# Reshaping a nanobody against YtxJ

The target, the bacillithiol system redox-active protein YtxJ from Bacillaceae: MKKIESKEQLTELYKQNEPFFLMKNSTTCPISSEAFNEMESYADSNPAYPVYYLNVQELRDVSHEIAEDLNVKHESPQVLFINKEEVVWNASHWKVTKKNAEKATTQL

The starting nanobody: EVQLQASGGGLVQAGGSLRLSCAASRSISSLQSMGWYRQAPGKQRELVASIFSDGDTYYPDSVKGRFAISRDNAENTVYLQMNSLKPEDTAVYYCNTLDEDDDNFWGQGTQVTVSS

This is the structural model for those sequences.
Amino acid sequence: MKKIESKEQLTELYKQNEPFFLMKNSTTCPISSEAFNEMESYADSNPAYPVYYLNVQELRDVSHEIAEDLNVKHESPQVLFINKEEVVWNASHWKVTKKNAEKATTQL
Amino acid sequence: EVQLQASGGGLVQAGGSLRLSCAASRSISSLQSMGWYRQAPGKQRELVASIFSDGDTYYPDSVKGRFAISRDNAENTVYLQMNSLKPEDTAVYYCNTLDEDDDNFWGQGTQVTVSS
Repeated sequence: MKKIESKEQLTELYKQNEPFFLMKNSTTCPISSEAFNEMESYADSNPAYPVYYLNVQELRDVSHEIAEDLNVKHESPQVLFINKEEVVWNASHWKVTKKNAEKATTQL
Repeated sequence: EVQLQASGGGLVQAGGSLRLSCAASRSISSLQSMGWYRQAPGKQRELVASIFSDGDTYYPDSVKGRFAISRDNAENTVYLQMNSLKPEDTAVYYCNTLDEDDDNFWGQGTQVTVSS
């Protein structure tokens, strides 16, 4: 996965108008550790769309802005599938899996 | 900031049951999760159960089917029902919460001892 380290990097992704996955990762939650490994495995499998992550402890304001701007409840771990600044699919906690991410792409 | 008080530990025979309680100093309905961890002497702290704001739960295989986490939002309390206890469940049990800002808070431990 590619790390998002600033709001500017996220803003550039929105401008590209390409669908992408964004994972909100927690560095302190064991379930987030397992979810991270699932999404790393997905990203390594040549996915149809790029896969990004941020650490919520590093980007708290950005994490909450995403929830407000895209009208989705903030959770961690959480993965969002974003197309044209709209969340078209999301999953949280143990539902963050490679299988579920693969399935989400069939809904475009 | 969240203060957590764990209680309900004790000595029980193998096959017995205990119920742990974790009272929070604030409303728990908006916390992302609450959970229980345990630490036996010489071992790392391990997750035992989590309950999330939507009511979903998570258990590792070592306790799945034996332990049940629940919450009472009116009492700001989370419970861990432990059934079919084994000597290997002997540990200090800690409750934990993840707040809206992704900060973790820990309670003091409560000792659970399961005799053979």

Residues are numbered sequentially along each chain, not by an antibody scheme. The site is mostly loops. The nanobody's CDR1 meets target Ser76, CDR2 covers target Ile31 and His93 to Lys95, and CDR3 reaches target Thr28, Val56, Arg60 and His74.

Every structure and binding outcome here comes from computer prediction, not measurement. Each mutant is compared with the parent, the best design up to that point.

## 1. p.Asp56Glu

Asp56 in CDR2 forms a salt bridge with target Lys95. Judge the longer acid: does binding drop?

Prediction: No, it holds steady. Glu56 keeps the bridge, and binder Gln32 picks up contact with target Glu75. A flexible lysine can probably accommodate either acid. The parent stays.

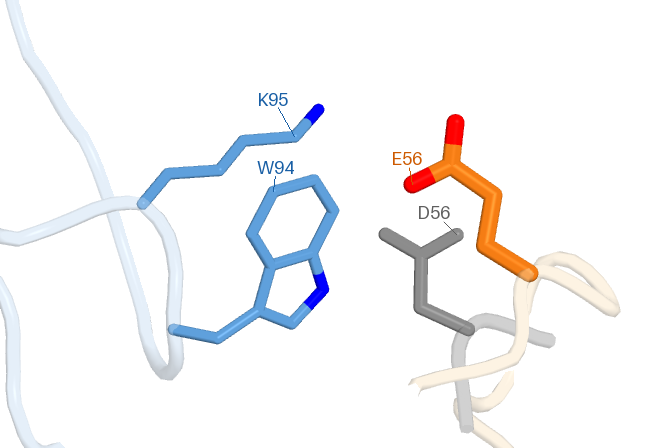
Close-up of p.Asp56Glu with target Trp94 and Lys95, showing the old side chain in gray, the new in orange and target residues in blue. Here and below, any dashes link polar atoms that lie close in one sampled model; the discussion ignores those that don't recur across predictions.

## 2. p.Glu100Ala

Glu100 in CDR3 hydrogen-bonds through its backbone to target His64. With alanine here, how does the mutant compare?

Prediction: It binds comparably. Ala100 only grazes target His74, while binder Gln32 again meets target Glu75. The glutamate seems dispensable, but the change is not kept.

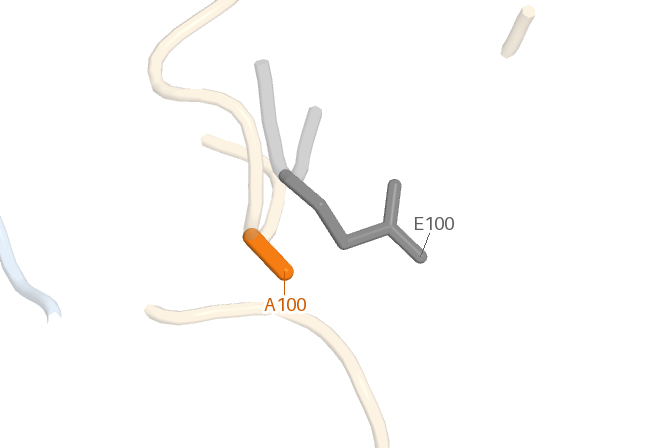
Close-up of p.Glu100Ala, with no target residue near enough to draw.

## 3. p.Gln32Glu and p.Glu100Leu

Gln32 in CDR1 hydrogen-bonds to target Ser76, including its backbone, and Glu100 has its backbone bond to target His64. Which way do these changes shift affinity?

Prediction: Downward, and the mutant cannot be placed reliably on the target. Glutamate lacks glutamine's hydrogen-bond donor and brings negative charge near target Glu75. That may hurt, though Leu100 could also be responsible. Both changes are dropped.

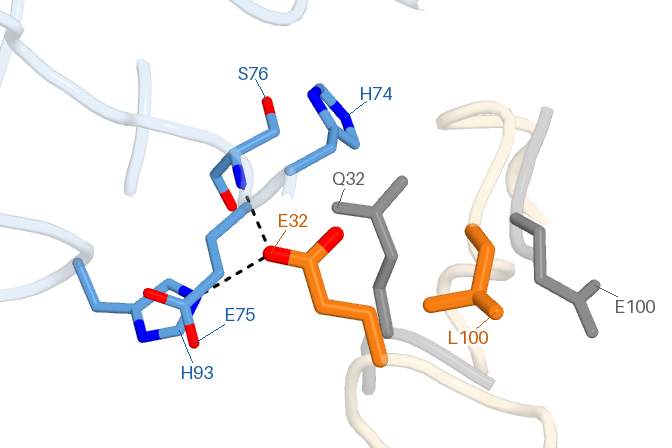
Close-up of p.Gln32Glu and p.Glu100Leu with target His74, Glu75, Ser76 and His93.

## 4. p.Tyr58His and p.Asp101Phe

Tyr58 in CDR2 rests against target Ile31 and Trp94. Asp101 in CDR3 bonds through its backbone to target Arg60. Does the double change weaken binding?

Prediction: No, binding climbs. His58 keeps the Trp94 contact, Phe101 keeps the backbone bond, and framework Leu47 now reaches Trp94 too. A smaller ring may let the tryptophan settle closer, but this mutant cannot separate the two changes. It becomes the parent.

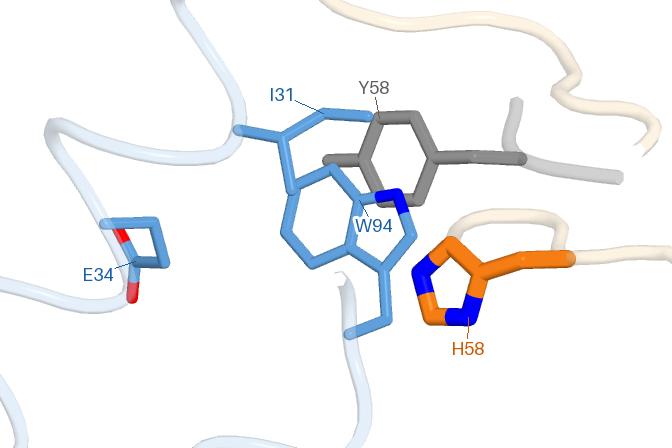
Close-up of p.Tyr58His with target Ile31, Glu34 and Trp94.

## 5. p.Asp102Leu

Asp102 in CDR3 lies against target Val56 and His74, hydrogen-bonds to His74 and Ser76, and bonds through its backbone to target Gln57. How does leucine compare?

Prediction: It binds far worse, with no dependable binding geometry. Leucine is similar in size but has no side-chain hydrogen bonds to offer, so this spot probably needs a polar group. Asp102 stays.

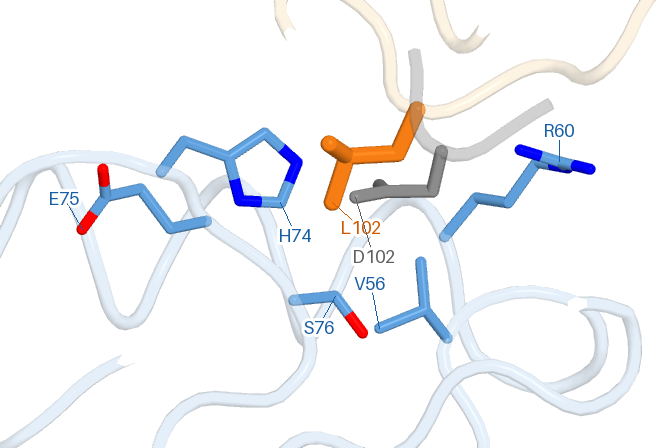
Close-up of p.Asp102Leu with target Val56, Arg60, His74, Glu75 and Ser76.

## 6. p.Gln32Ser and p.His58Tyr

In this parent, Gln32 touches target Glu75 and hydrogen-bonds to target His93 and the Ser76 backbone. His58 sits against target Trp94. In which direction does affinity move?

Prediction: Sharply downward, and the arrangement of the complex becomes uncertain. Serine may be too short to make glutamine's bonds, but the returning tyrosine could contribute as well. Neither change is kept.

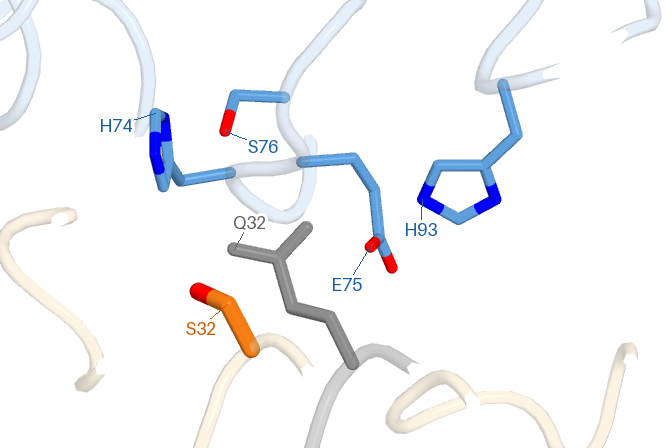
Close-up of p.Gln32Ser with target His74, Glu75, Ser76 and His93.

## 7. p.Asn104Ile

Asn104 in CDR3 leans on target Cys29. Judge the isoleucine mutant: does binding fall?

Prediction: No, it stays about level. Ile104 covers both target Thr28 and Cys29, but framework Trp106 loses contact with target Pro30. The gain and loss may cancel. The parent stands.

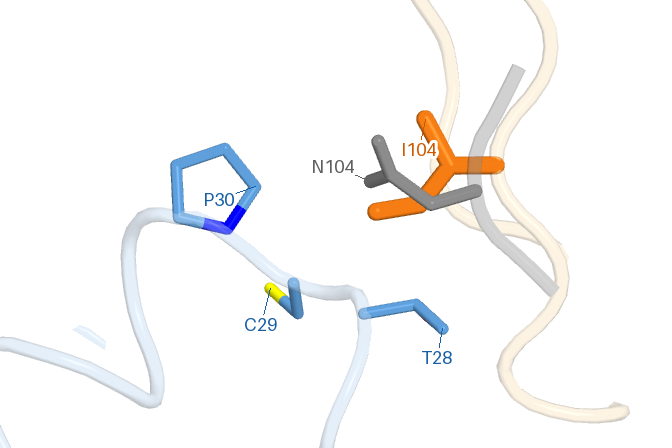
Close-up of p.Asn104Ile with target Thr28, Cys29 and Pro30.

## 8. p.Leu98Glu

Leu98 in CDR3 also touches target Cys29. With an acid in its place, how does the mutant compare?

Prediction: It binds better. Glu98 retains the Cys29 contact and adds a hydrogen bond to target Ser76. Its carbon stem apparently supplies the packing while its tip finds a polar partner that leucine cannot use. This is the new parent.

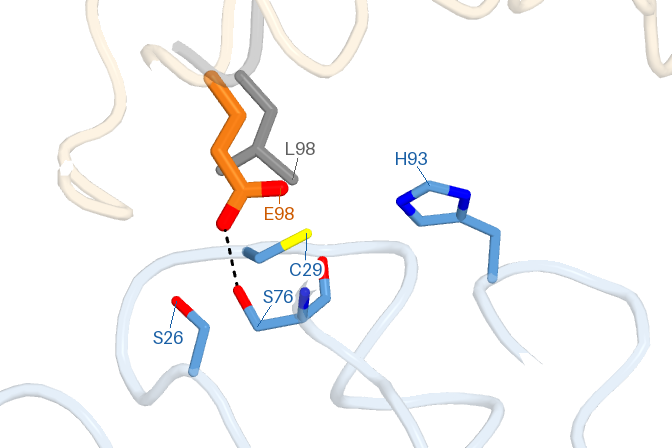
Close-up of p.Leu98Glu with target Ser26, Cys29, Ser76 and His93.

## 9. p.Asp103Gly

Asp103 in CDR3 forms a salt bridge with target Arg60. Which way does glycine shift affinity?

Prediction: Downward. Gly103 makes no lasting target contact, and binder Asn104 slips off target Cys29. Since a neighbor is disturbed along with the bridge, glycine's flexibility may be loosening the loop. The change is discarded.

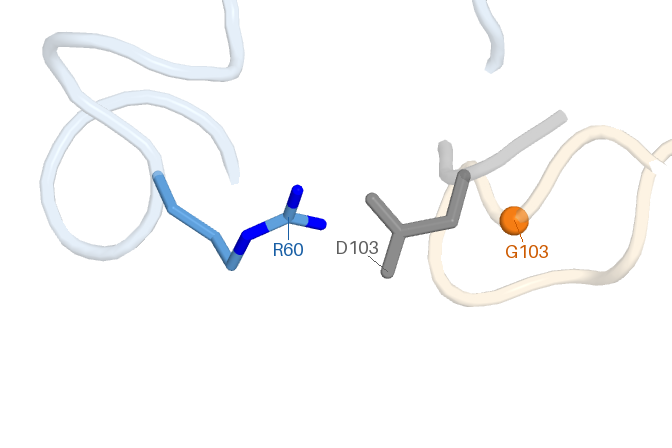
Close-up of p.Asp103Gly with target Arg60.

## 10. p.Gln32Arg and p.Glu98Ser

Gln32 bonds to the backbone of target Ser76. Glu98 also bonds to Ser76 and touches target Cys29. Does binding drop with this pair?

Prediction: Yes, it drops. Arg32 only brushes target His74, Ser98 has no stable contact, and binder Asp102 stops packing against His74. Losing both Ser76 bonds is a plausible cause, though each change's share is unknown. The parent remains.

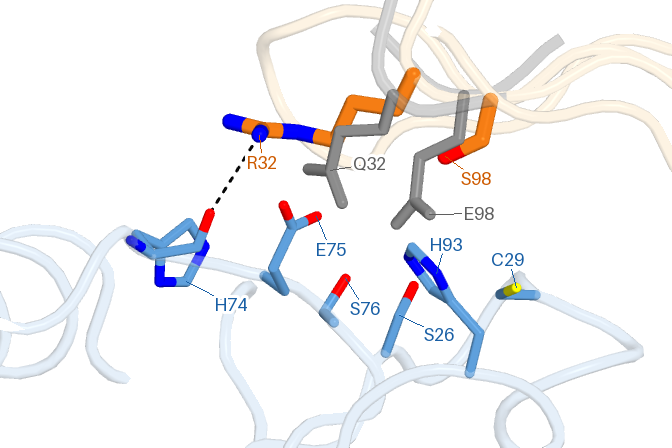
Close-up of p.Gln32Arg and p.Glu98Ser with target Ser26, Cys29, His74, Glu75, Ser76 and His93.

## 11. p.His58Tyr

His58 lies against target Trp94. With tyrosine restored on its own, how does the mutant compare?

Prediction: It binds worse. Tyr58 still touches Trp94, and binder Ser53 even gains a hydrogen bond to target Lys73, so the contacts do not explain the decline. The result suggests that histidine contributed to mutant 4's gain, and His58 stays.

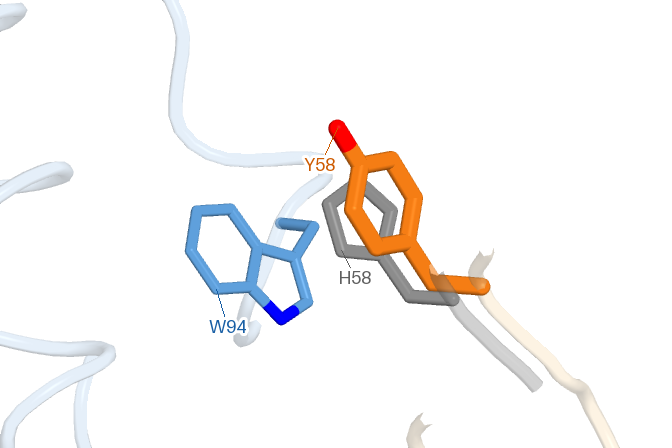
Close-up of p.His58Tyr with target Trp94.

## 12. p.Asp103Ala

Asp103, the salt-bridge partner of target Arg60, now becomes alanine. Where does affinity go?

Prediction: Neither up nor down. Ala103 has no persistent target contact, but binder Asp102 takes over the Arg60 bridge and binder Ser53 bonds to target Lys73. The charge at 103 therefore looks replaceable, and glycine's cost may come from flexibility. The parent keeps Asp103.

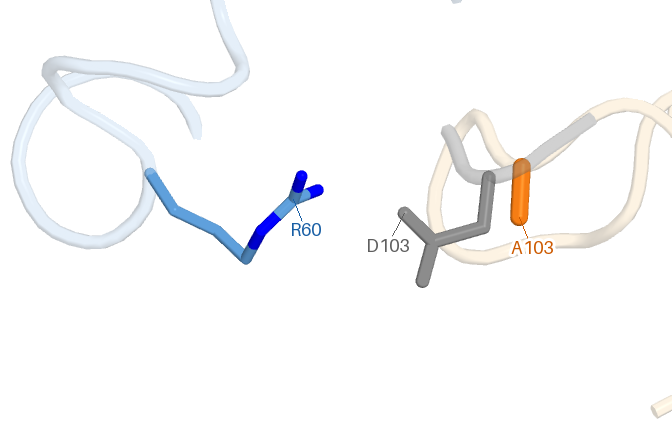
Close-up of p.Asp103Ala with target Arg60.

## 13. p.Gln32Ser and p.Phe101Gly

Gln32 bonds to the backbone of target Ser76, while Phe101 uses its own backbone to bond to target Arg60. Does shrinking both reduce binding?

Prediction: Yes, it falls. Gly101 preserves the Arg60 bond, but Ser32 loses Ser76 and makes only glancing contact with target His93. That points toward position 32 without proving it. Neither change carries forward.

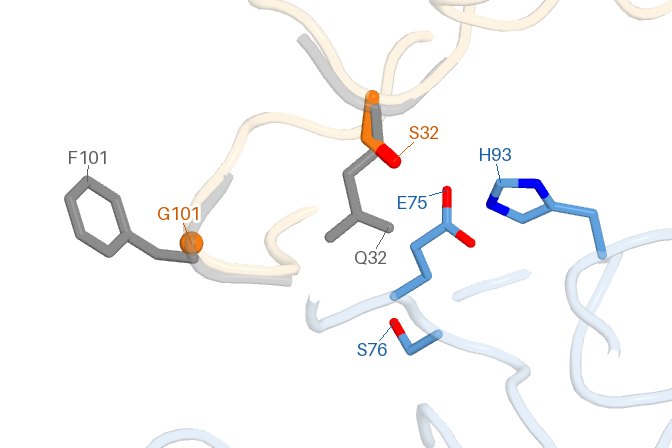
Close-up of p.Gln32Ser and p.Phe101Gly with target Glu75, Ser76 and His93.

## 14. p.Gln32Ser

Here serine alone replaces Gln32, which bonds to the backbone of target Ser76. How does this mutant compare with the parent?

Prediction: It binds far worse, and no convincing complex emerges. This isolates position 32, where glutamine's reach and amide probably both matter. The contacts leave unclear why the loss is milder alongside Gly101. Gln32 stays.

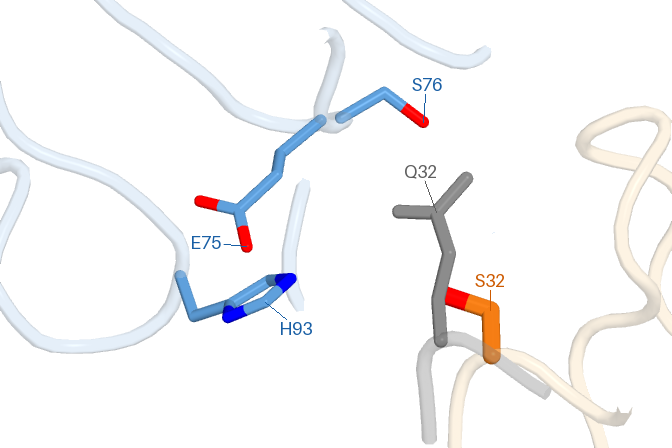
Close-up of p.Gln32Ser with target Glu75, Ser76 and His93.

## 15. p.Phe52His

Phe52 in CDR2 nestles against target Ile31, His93 and Trp94. Which way does histidine move affinity?

Prediction: Strongly upward. His52 keeps the His93 contact and hydrogen-bonds to target Glu75. Binder Ser50 now touches Trp94, and binder Glu98 gains a bond to His93. A smaller, polar ring seems to satisfy the nearby acid while letting its neighbors close in. This mutant becomes the parent.

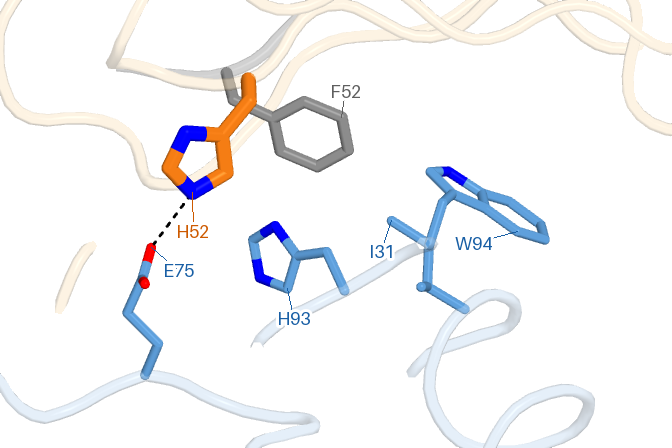
Close-up of p.Phe52His with target Ile31, Glu75, His93 and Trp94.

## 16. p.Asn104Ile

In the current parent, Asn104 touches target Thr28 and Cys29. Judge isoleucine in this setting: does binding drop?

Prediction: No, it climbs. Ile104 holds both contacts, although binder Asp102 loses a backbone bond to target Ser26. Unlike in mutant 7, binder Trp106 sits against target Pro30, which may let the nonpolar packing pay off. The change is kept.

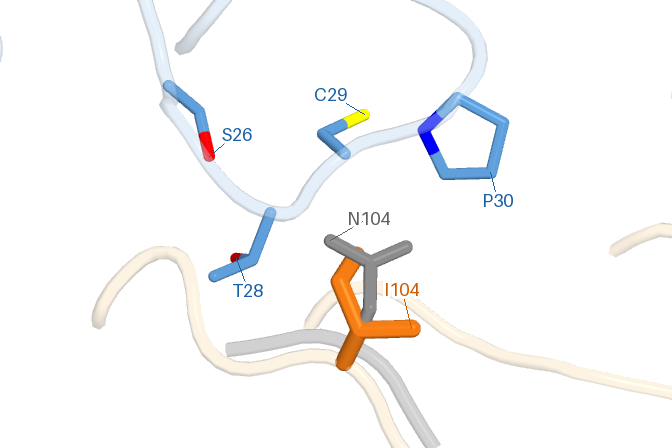
Close-up of p.Asn104Ile with target Ser26, Thr28, Cys29 and Pro30.

## The resulting design

The best design overall carries p.Phe52His, p.Tyr58His, p.Leu98Glu, p.Asp101Phe and p.Asn104Ile. It is predicted to bind far better than the starting nanobody, with a confidently modelled interface.

Its sequence: EVQLQASGGGLVQAGGSLRLSCAASRSISSLQSMGWYRQAPGKQRELVASIHSDGDTHYPDSVKGRFAISRDNAENTVYLQMNSLKPEDTAVYYCNTEDEFDDIFWGQGTQVTVSS

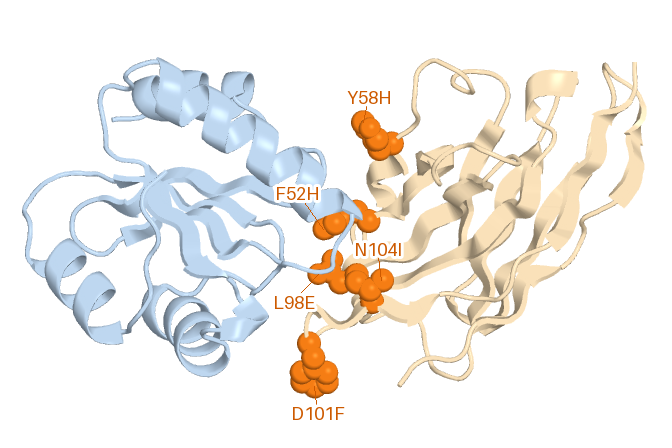
The whole final complex, with the target in pale blue, the binder in pale orange and side chains that differ from the start as orange spheres.

## What YtxJ wants from a binder

The predictions favor a polar center built around target His74, Glu75, Ser76 and His93. Binder Gln32, Glu98 and Asp102 all hydrogen-bond to Ser76, with the first two also reaching His93. Asp102 adds a bond to His74 and a salt bridge to target Arg60. Keep a long amide at 32 and acids at 98 and 102.

In CDR2, the predictions prefer histidine to larger aromatic rings, both at 52, where it bonds to target Glu75, and at 58, where it joins binder Leu47 and Ser50 around target Trp94. Either acid at 56 can pair with target Lys95.

Nonpolar packing suits target Thr28 to Pro30, supplied by binder Tyr37, Trp106 and Ile104, although the isoleucine's predicted benefit depends on the surrounding design. Positions 100 and 103 tolerate alanine, and 101 holds Arg60 through its backbone, with no separate evidence that phenylalanine helps.

The clearest changes to avoid are serine at 32 and leucine at 102, followed by glycine at 103 and tyrosine at 58, each predicted to weaken binding on its own.